Scientist: The target is the putative nuclease HARBI1 from Clupeocephala, possibly just one domain of it: MAAALLVGMFDEEDEDIHRNIMAERLLRPHNYVLNFPDHILISFYRLPRHLILNLVEELRPALERPTRRHGALPVLVQVTNALRFFAKGDFQTEVASLSSVSQPCISRNLMEVTKAICNIAPNYIQFPRGEELLRIKEEFLRQSGMPGVIGLIDGSLFPIKAPSGPSEPAYVCRKGYHAINVQAIGDQNMVIRHLLAKWPGSIHDSFIFNTSDINAYLSEGRASGWLLGDSGYPLKPYLMTPVMNEQTEAERRYNVAHKRCRSRQERLYGIWKGRWRCHDKSGGYLQYSPERVVMFVKATAVLHNICRMANLPDPENIPAMVEDEEEGHDGMHDGAQTGRTARNNLIAHYFTR

The starting design is an 82-residue minibinder: MDLEDLKERFRKLMEMFDEAHKRLGNPDNERLFDKMFKYLILIYAFLNDPEDFEENHERIAEFFERFMDKMEEVLKELLERQ

Computed backbone of the complex, before any changes:
């Protein structure tokens, strides 16, 4: 009711005047974020004031343009414009209508901020080591009954605009839309600890993992413990998958604990995409090229971790989970003998009773 | 209306917006609050640039006052429906 009233309050001429006024003023320094309460800032930008300001200062070296002519946007404006895009999947047309600046100019600024956030990713996305690994293993055990867990691995599909040219078929995922297949490793607090965003949506999770730097790192014995992956992942001494044909009660209890633990990874993707709705799977509206979506994925993963580390409440309207079908349809369940031996030993030691 | 009068009116409007958003800022009302927020940003930028206000208030202040009037009506309606 009130929405219909507001939509009809301003005629098109009034809105044109607003756009012109904003265009004339967008190029001036403004600190308009400072007057809004935190719950409004979280609703619109997903961050409270202090985190917005901290991000602005962290990105300032990359974004500030002191030697530019008068057309340079203040860093605060650049960052808040990008946050609004990440948060809402907001239409570039709507942003352009506010400023009368061309859509290509708005798009370039968004990509500059996105790149700046990607460049600070090493500060926020770090695979755990030493004492931190021990703490992670203890907490996963407490939460799920699964010992030795150092992370949860899964892939998730992120929609893209259909690329032109011969690579287009590679991006068609099993669900019939164009996507990239993003691999993330989450910890017990749903913090992203490793991220791999580059593979087309038709590429199976097992291939992505087998060719990844994290597989090489773990295969060298650099971390004590194992990831948990679904049946689409290769069974390895450092990557535990479900038993596909349970023969014993111990195996059944292992699978229950495995599933209980891994439910957090589904929730991680839900929170990530629910807070940063530029990735929303209703997303026929604002799809971008694979290259741009890869950058958006990395930038919003950093922002996801900023929110998790600050203990912000979960978003209220998490979209319906559009889970990929398990890759277990490919029959990659038995793995090499060393992986089977490791899993059997784990089951025998912890799940007999 | 001078700059300080407009700023005080904006402050009161922001208090109404804040209260309405606390009570009714759910996904069903998201589009409504997004639209009001866009206009609040425009008005805030104008009111917090004294040089801009001095140069342009006759050209644009009437429109901002009209938008504040309509936004106030909508916010009062929302708060009374509780």
């Amino acid at each position: 009711m009130a929405a219909a009233l507001l939509v009809g309050m301003f005629d098109e001429e009034d809105e044109d005047i607003h756009r012109n006024i904003m265009a004339e003023r967008l190029l001036r320094p403004h600190n308009y974020v400072l007057n809004f309460p935190d719950h409004i800032l979280i609703s619109f930008y997903r961050l409270p004031r202090h985190l917005i300001l901290n991000l602005v200062e962290e990105l300032r070296p990359a974004l500030e343009r002191p030697t530019r002519r008068h057309g340079a946007l203040p860093v605060l404006v650049q960052v808040t414009n990008a946050l609004r895009f990440f948060a809402k999947g907001d239409f570039q047309t709507e942003v352009a209508s506010l400023s009368s600046v061309s859509q290509p100019c708005i798009s370039r600024n968004l990509m500059e901020v996105t790149k700046a956030i990607c460049n600070i990713a090493p500060n926020y996305i770090q695979f755990p080591r030493g004492e931190e690994l021990l703490r992670i293993k203890e907490e996963f055990l407490r939460q799920s009954g699964m010992p030795g867990v150092i992370g949860l691995i899964d892939g998730s599909l992120f929609p893209i605009k259909a690329p032109s040219g011969p690579s287009e078929p590679a991006y068609v995922c099993r669900k019939g839309y164009h996507a990239i297949n993003v691999q993330a490793i989450g910890d017990q607090n749903m913090v992203i600890r490793h991220l791999l965003a580059k593979w087309p949506g038709s590429i199976h999770d097992s291939f992505i993992f087998n060719t990844s730097d994290i597989n090489a790192y773990l295969s060298e014995g650099r971390a004590s413990g194992w990831l948990l992956g679904d049946s689409g992942y290769p069974l390895k001494p450092y990557l535990m998958t479900p038993v596909m044909n349970e023969q014993t009660e111990a195996e059944r209890r292992y699978n229950v604990a495995h599933k209980r633990c891994r439910s957090r990874q589904e929730r991680l993707y839900g929170i990530w995409k629910g807070r940063w709705r530029c990735h929303d799977k209703s997303g026929g509206y604002l799809q971008y090229s694979p290259e741009r979506v890869v950058m958006f994925v990395k930038a919003t993963a950093v922002l996801h971790n900023i929110c998790r580390m600050a203990n912000l409440p979960d978003p209220e309207n998490i979209p319906a989970m559009v889970e990929d079908e398990e890759e277990g349809h490919d029959g990659m369940h038995d793995g090499a003998q060393t992986g089977r031996t490791a899993r059997n030993n784990l089951i025998a030691h912890y799940f007999t009773r | 209306m001078d700059l300080e009068d407009l700023k005080e009116r904006f402050r009161k409007l922001m208090e109404m917006f804040d209260e309405a958003h606390k009570r009714l800022g759910n996904p069903d009302n998201e589009r409504l609050f997004d639209k009001m927020f866009k206009y609040l940003i425009l008005i805030y930028a104008f009111l917090n640039d004294p040089e801009d206000f001095e140069e342009n208030h006759e050209r644009i202040a009437e429109f901002f006052e009209r938008f504040m009037d309509k936004m106030e009506e909508v916010l009062k309606e929302l708060l009374e429906r509780q």

Where does it sit?

Colleague: Its three helices meet a mostly helical site, with the second helix making most of the contacts. The target offers nonpolar residues such as M9, F10, F36, I40 and F44, alongside charged ones such as D14, E15, R25 and K88. All structures and outcomes here are model predictions, and none is an experimental result.

Scientist: The first candidate has H21L and D34E. In helix 1, H21 hydrogen-bonds to target H39 and S43 and touches I40. In helix 2, D34 forms a salt bridge with target K88. What happens?

Colleague: The pair is predicted to be beneficial and becomes the working design. L21 gives up the hydrogen bonds but stays against target I40. E34 bridges to both R84 and K88 on the target and lies against F44. Glutamate's extra reach may help, though the two substitutions aren't separated.

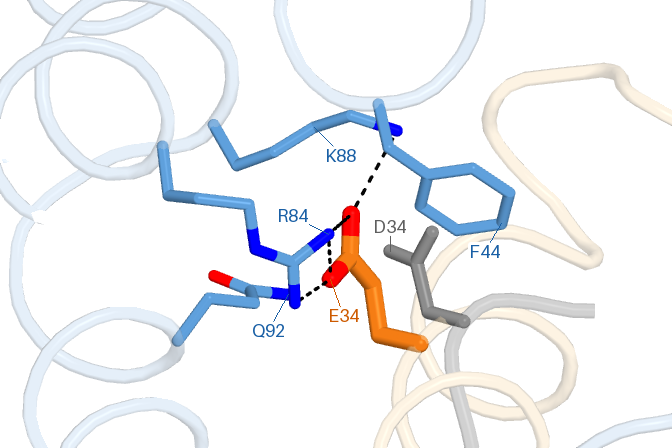
D34E beside target F44, R84 and K88, with the old side chain gray, the new one orange and target residues blue. Each close-up shows one of several predicted models, with close polar atoms joined by dashes; only those that persist from model to model count as bonds in the text.

Scientist: What about Y44R with A45E, both in helix 2? Y44 contacts target N35 and F36, hydrogen-bonding to the N35 backbone, and A45 touches target Y32.

Colleague: Computed binding goes down, so neither is kept. R44 retains the backbone bond and trades target F36 for Y32, while E45 gains a salt bridge to target R25 and a hydrogen bond to H30. Those gains don't explain the decline, but confining a charge beside target Y32 might be costly.

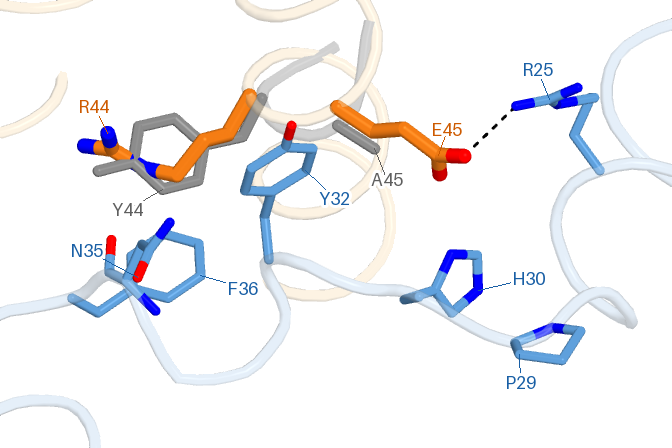
Y44R and A45E near target R25, H30, Y32, N35 and F36.

Scientist: Next come L40H in helix 2 and E55Q in helix 3. L40 only grazes target F36, and E55 grazes target R28.

Colleague: That is predicted to be strongly deleterious, with no reliable placement of the binder. Such faint contacts say little about why. Perhaps a polar histidine disturbs the binder's own packing.

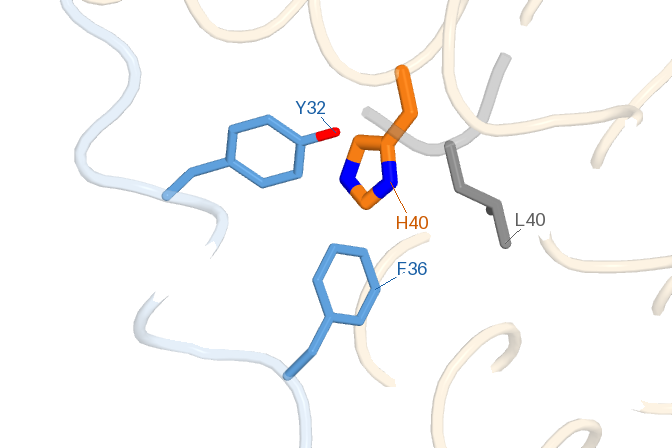
L40H near target Y32 and F36.

Scientist: And F37V with A45L? F37, in helix 2, nestles among target F36, I40, F44 and Y45, and A45 still touches target Y32.

Colleague: Computed binding falls sharply, and the complex has no dependable arrangement. Valine is probably too small to fill that largely aromatic pocket, although leucine could also crowd target Y32.

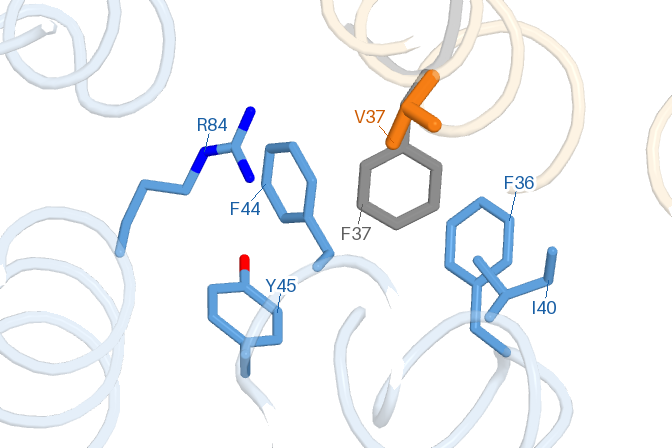
F37V among target F36, I40, F44 and Y45.

Scientist: Suppose we take E34S and F67V. E34 has its salt bridges to target R84 and K88, and F67, in helix 3, covers target F10, D14 and I17.

Colleague: The prediction is neutral, and the working design stays. S34 hydrogen-bonds to target R84, and V67 touches only target F10. Binder F63 picks up target D14 and H18, which may compensate. Apparently neither the salt bridges nor that ring is indispensable.

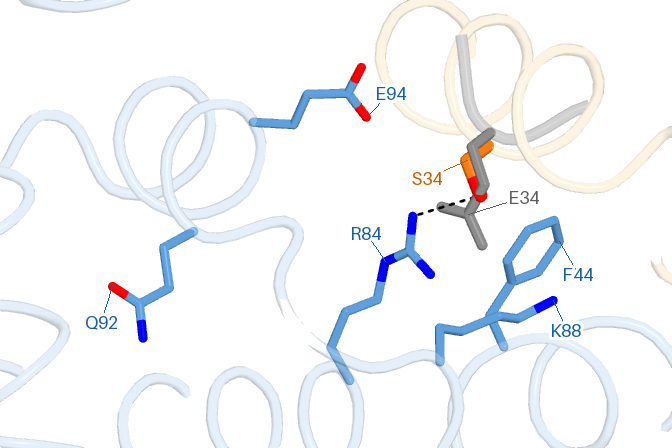
E34S near target F44, R84 and K88.

Scientist: How do I41W and L78R fare? I41, in helix 2, rests against target Y32 and F36, and L78, in helix 3, against target L5.

Colleague: They are predicted to be highly deleterious, and the binder finds no convincing position. Tryptophan may be too bulky beside those two rings, or arginine may suit the leucine contact poorly.

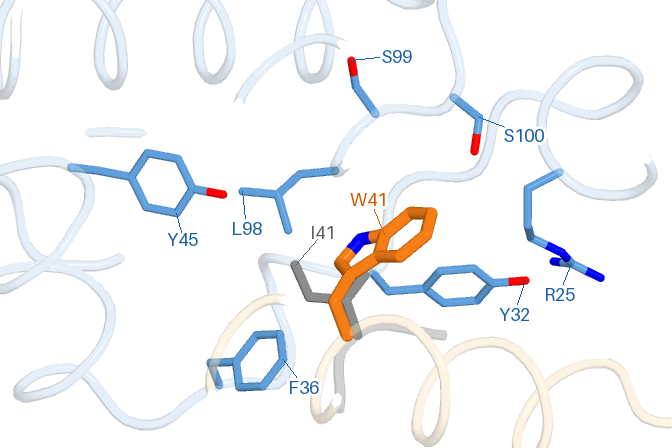
I41W near target Y32, F36 and Y45.

Scientist: Now Y44R returns, with N48D. Y44 contacts target N35 and F36, while N48, near the end of helix 2, just brushes target N35.

Colleague: Computed binding goes up by a large margin, and this becomes the working design. R44 lies along target Y32, N35 and F36, and D48 touches target Y32 and hydrogen-bonds to N35. Elsewhere, binder E30 gains a salt bridge to target R277, and binder F46 meets target I21 and R25.

Scientist: So does N48D deserve the credit?

Colleague: It never appears alone, so we can't say. Arginine can lie against aromatic rings, and an aspartate one helical turn away might steady it. Y44R's two outcomes suggest that its partner matters.

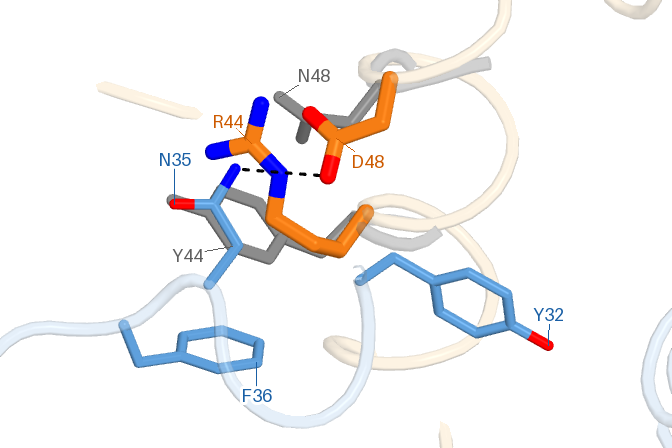
Y44R and N48D against target Y32, N35 and F36.

Scientist: What of K22R and G25N? K22, in helix 1, hardly reaches target H39, and G25, in the following loop, has no lasting target contact.

Colleague: Computed binding is essentially unchanged, so neither is adopted. R22 hydrogen-bonds to target H39, and N25 skims target E316 and N317. Exposed polar contacts like these probably gain little over contact with water.

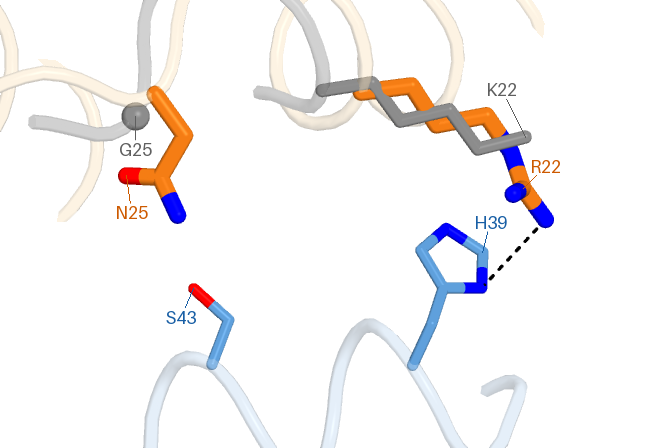
K22R and G25N, with target H39 and S43.

Scientist: Then D28E and K38P, both in helix 2. D28 grazes target A2. K38 forms a salt bridge with target E15, lies against H18 and hydrogen-bonds to it through the backbone.

Colleague: A large drop in binding is predicted. E28 touches target A2, and P38 keeps the target H18 contacts but loses the salt bridge. Proline also tends to distort a helix, which could explain why binder E30 loses its partners and binder E34 ends up near the like-charged target E94.

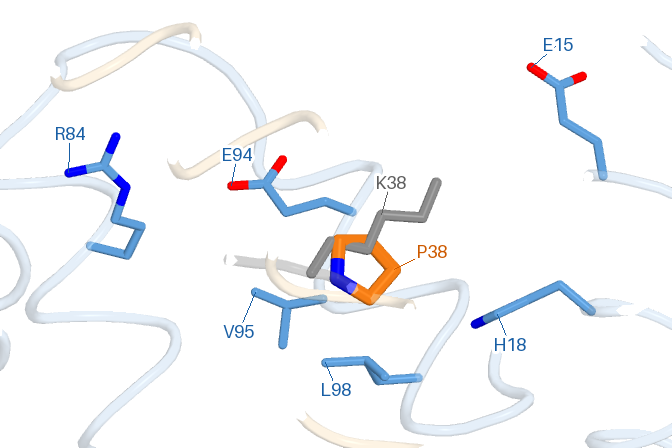
K38P near target E15, H18 and E94.

Scientist: Another candidate in helix 2 has R31E and F37W. R31 touches target L6 and F91 and pairs with E94, and F37 occupies its pocket.

Colleague: This one is predicted to be neutral and isn't carried forward. E31 keeps only target L6, while W37 meets the same target residues as phenylalanine: F36, I40, F44 and Y45. The pocket seems to accept a larger aromatic ring.

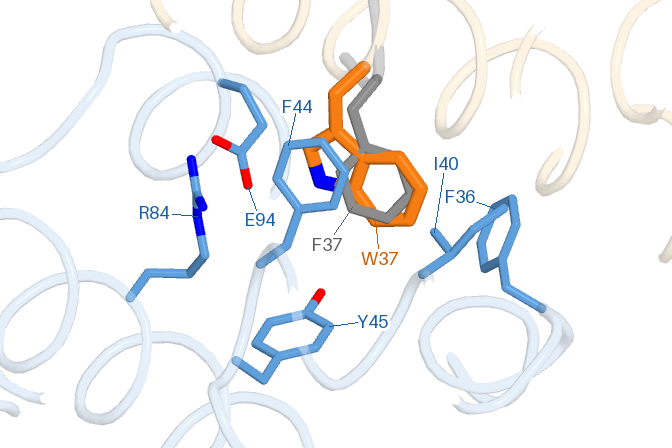
F37W among target F36, I40, F44 and Y45.

Scientist: What about L42K with K70R? L42, in helix 2, sits against target H18, I21 and M22. K70, in helix 3, touches target F10 and pairs with D14.

Colleague: Computed binding goes down. R70 bridges to target D11 and D14 and hydrogen-bonds to the M9 backbone, but leaves F10. K42 loses target I21, and binder L32 and K35 lose target M9. The new polar contacts may not repay the lost nonpolar ones, especially with a charge beside target M22.

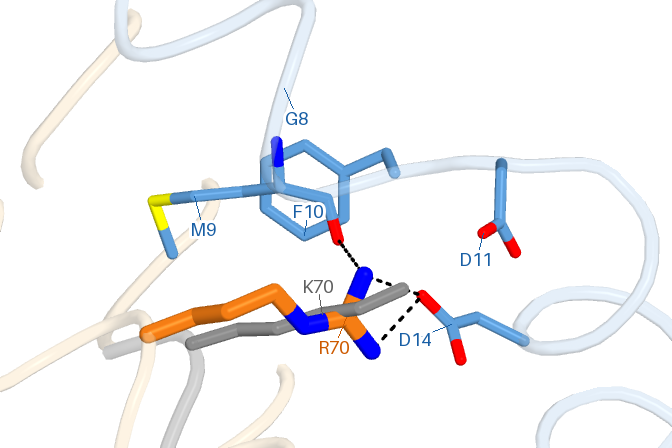
K70R near target M9, F10, D11 and D14.

Scientist: Consider F37L and R44M. F37 touches its four pocket residues, and R44 lies along target Y32, N35 and F36.

Colleague: The combination is predicted to be severely deleterious. M44 keeps all of arginine's neighbors, but L37 loses target I40 and Y45. Taken with valine and tryptophan, that suggests the pocket wants a large aromatic side chain, though removing arginine's charge may contribute too.

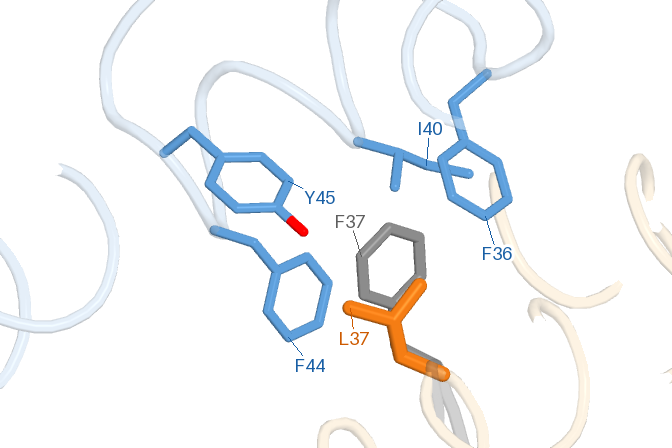
F37L among target F36, I40, F44 and Y45.

Scientist: And F17H with K38Y? F17, in helix 1, touches target F44, and K38 engages target E15 and H18.

Colleague: Computed binding plunges, leaving no trustworthy model of the complex. Histidine makes a nonpolar contact more polar, and tyrosine, like proline, cannot form the salt bridge to target E15. Either could be responsible.

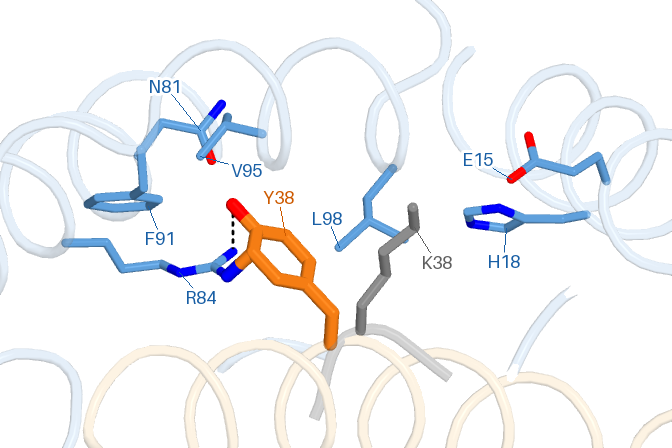
K38Y near target E15, H18 and R84.

Scientist: How about E34L and K70Y? E34 lies against target F44 and bridges to R84 and K88, while K70 contacts target F10 and D14.

Colleague: They are predicted to be very deleterious, and the binder shifts on the target. L34 keeps only target F44, and Y70 moves to target M9 and E13. Since serine was tolerated at 34, its lost salt bridges alone are an unlikely explanation. Leucine may leave target R84 without a polar partner, or tyrosine may displace helix 3.

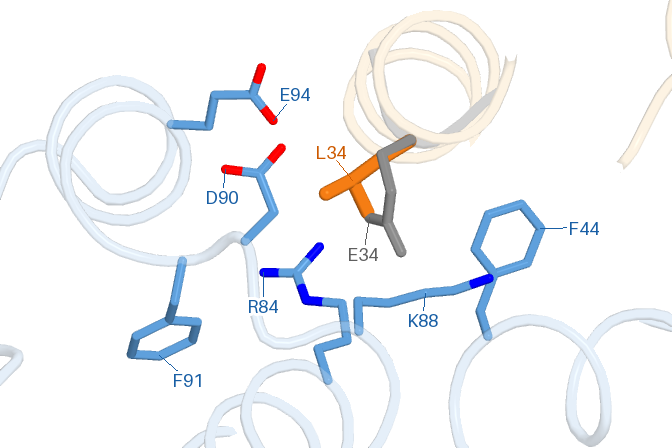
E34L near target F44, R84 and K88.

Scientist: Next are L21E and F63N. In the working design, L21 now touches target F44, and F63, in helix 3, touches target I17.

Colleague: The predicted effect is deleterious. E21 hydrogen-bonds to target S43 instead of touching F44, and N63 stays beside target I17. Both put polar groups where nonpolar surfaces met, which probably costs more than the hydrogen bond returns.

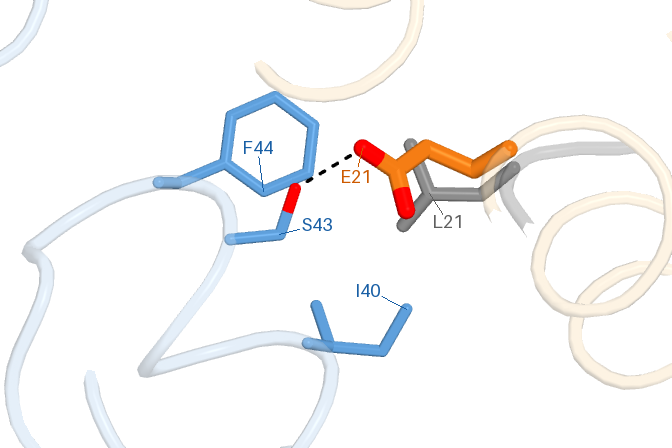
L21E near target I40, S43 and F44.

Scientist: What if L21S comes with F67Y? L21 meets target F44, and F67 covers target F10, D14 and I17.

Colleague: Computed binding goes down steeply, and the binder's placement becomes uncertain. Serine may be too small and polar to cover target F44. Position 67 tolerated valine, but tyrosine's hydroxyl could still fit poorly there.

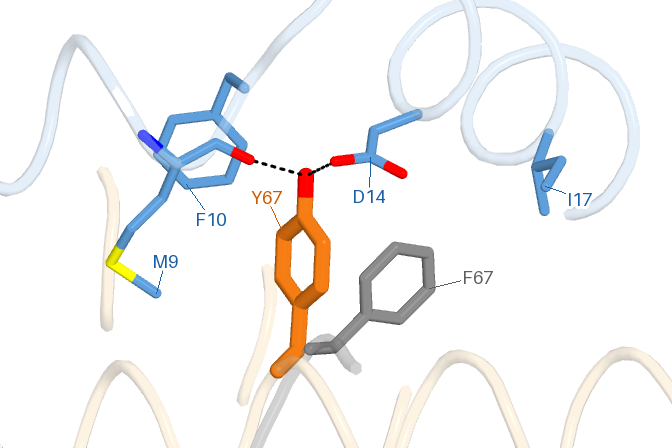
F67Y near target F10, D14 and I17.

Scientist: And E30A with E77R? E30, in helix 2, touches target K88 and pairs with R277. E77, in helix 3, touches target L5.

Colleague: The result is predicted to be neutral, so the working design stands. A30 has no persistent target contact, and R77 moves to target L6. The bridge to target R277 therefore looks dispensable, unless the rearranged contacts near the target's N-terminus offset its loss.

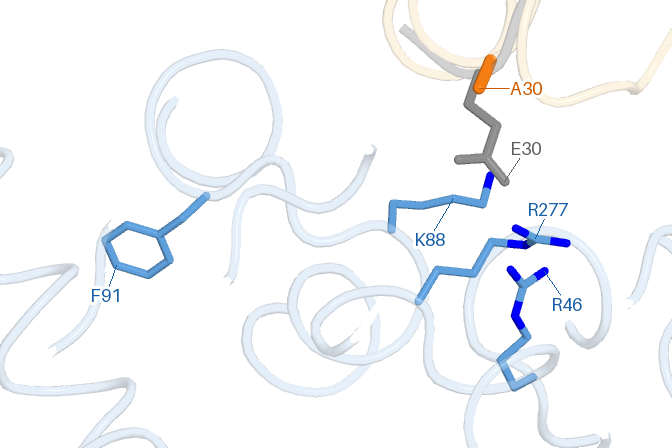
E30A near target K88, F91 and R277.

Scientist: Which design is best overall?

Colleague: The one carrying H21L, D34E, Y44R and N48D. It is predicted to bind far better than the start, with a confidently modelled interface: MDLEDLKERFRKLMEMFDEALKRLGNPDNERLFEKMFKYLILIRAFLDDPEDFEENHERIAEFFERFMDKMEEVLKELLERQ

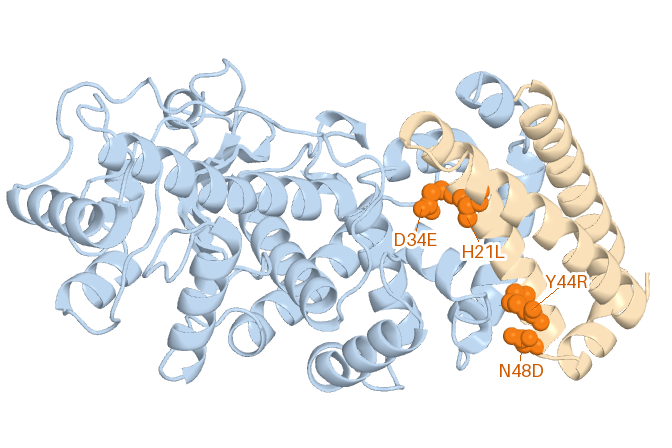
The whole final complex, with the target pale blue, the binder pale orange and side chains that differ from the start as orange spheres.

Scientist: So what does this target want from a binder?

Colleague: The predictions favor a large aromatic residue at binder position 37, filling the pocket of target F36, I40, F44 and Y45. They favor nonpolar side chains around it: F17 and L21 against target F44, I41 against target Y32 and F36, and L42 against target I21 and M22.

Among polar residues, they favor R44 together with D48 beside target Y32 and N35, and retaining K38 and K70 opposite target E15 and D14. Position 34 suits a polar partner for target R84, with glutamate preferred and serine tolerated. Binder positions 22, 25, 30, 31 and 77 look more forgiving.

They disfavor shrinking residue 37, placing proline in helix 2, enlarging residue 41 or 45, and trading nonpolar contacts for extra salt bridges or hydrogen bonds. Because every candidate pairs two substitutions, each of these preferences remains an inference.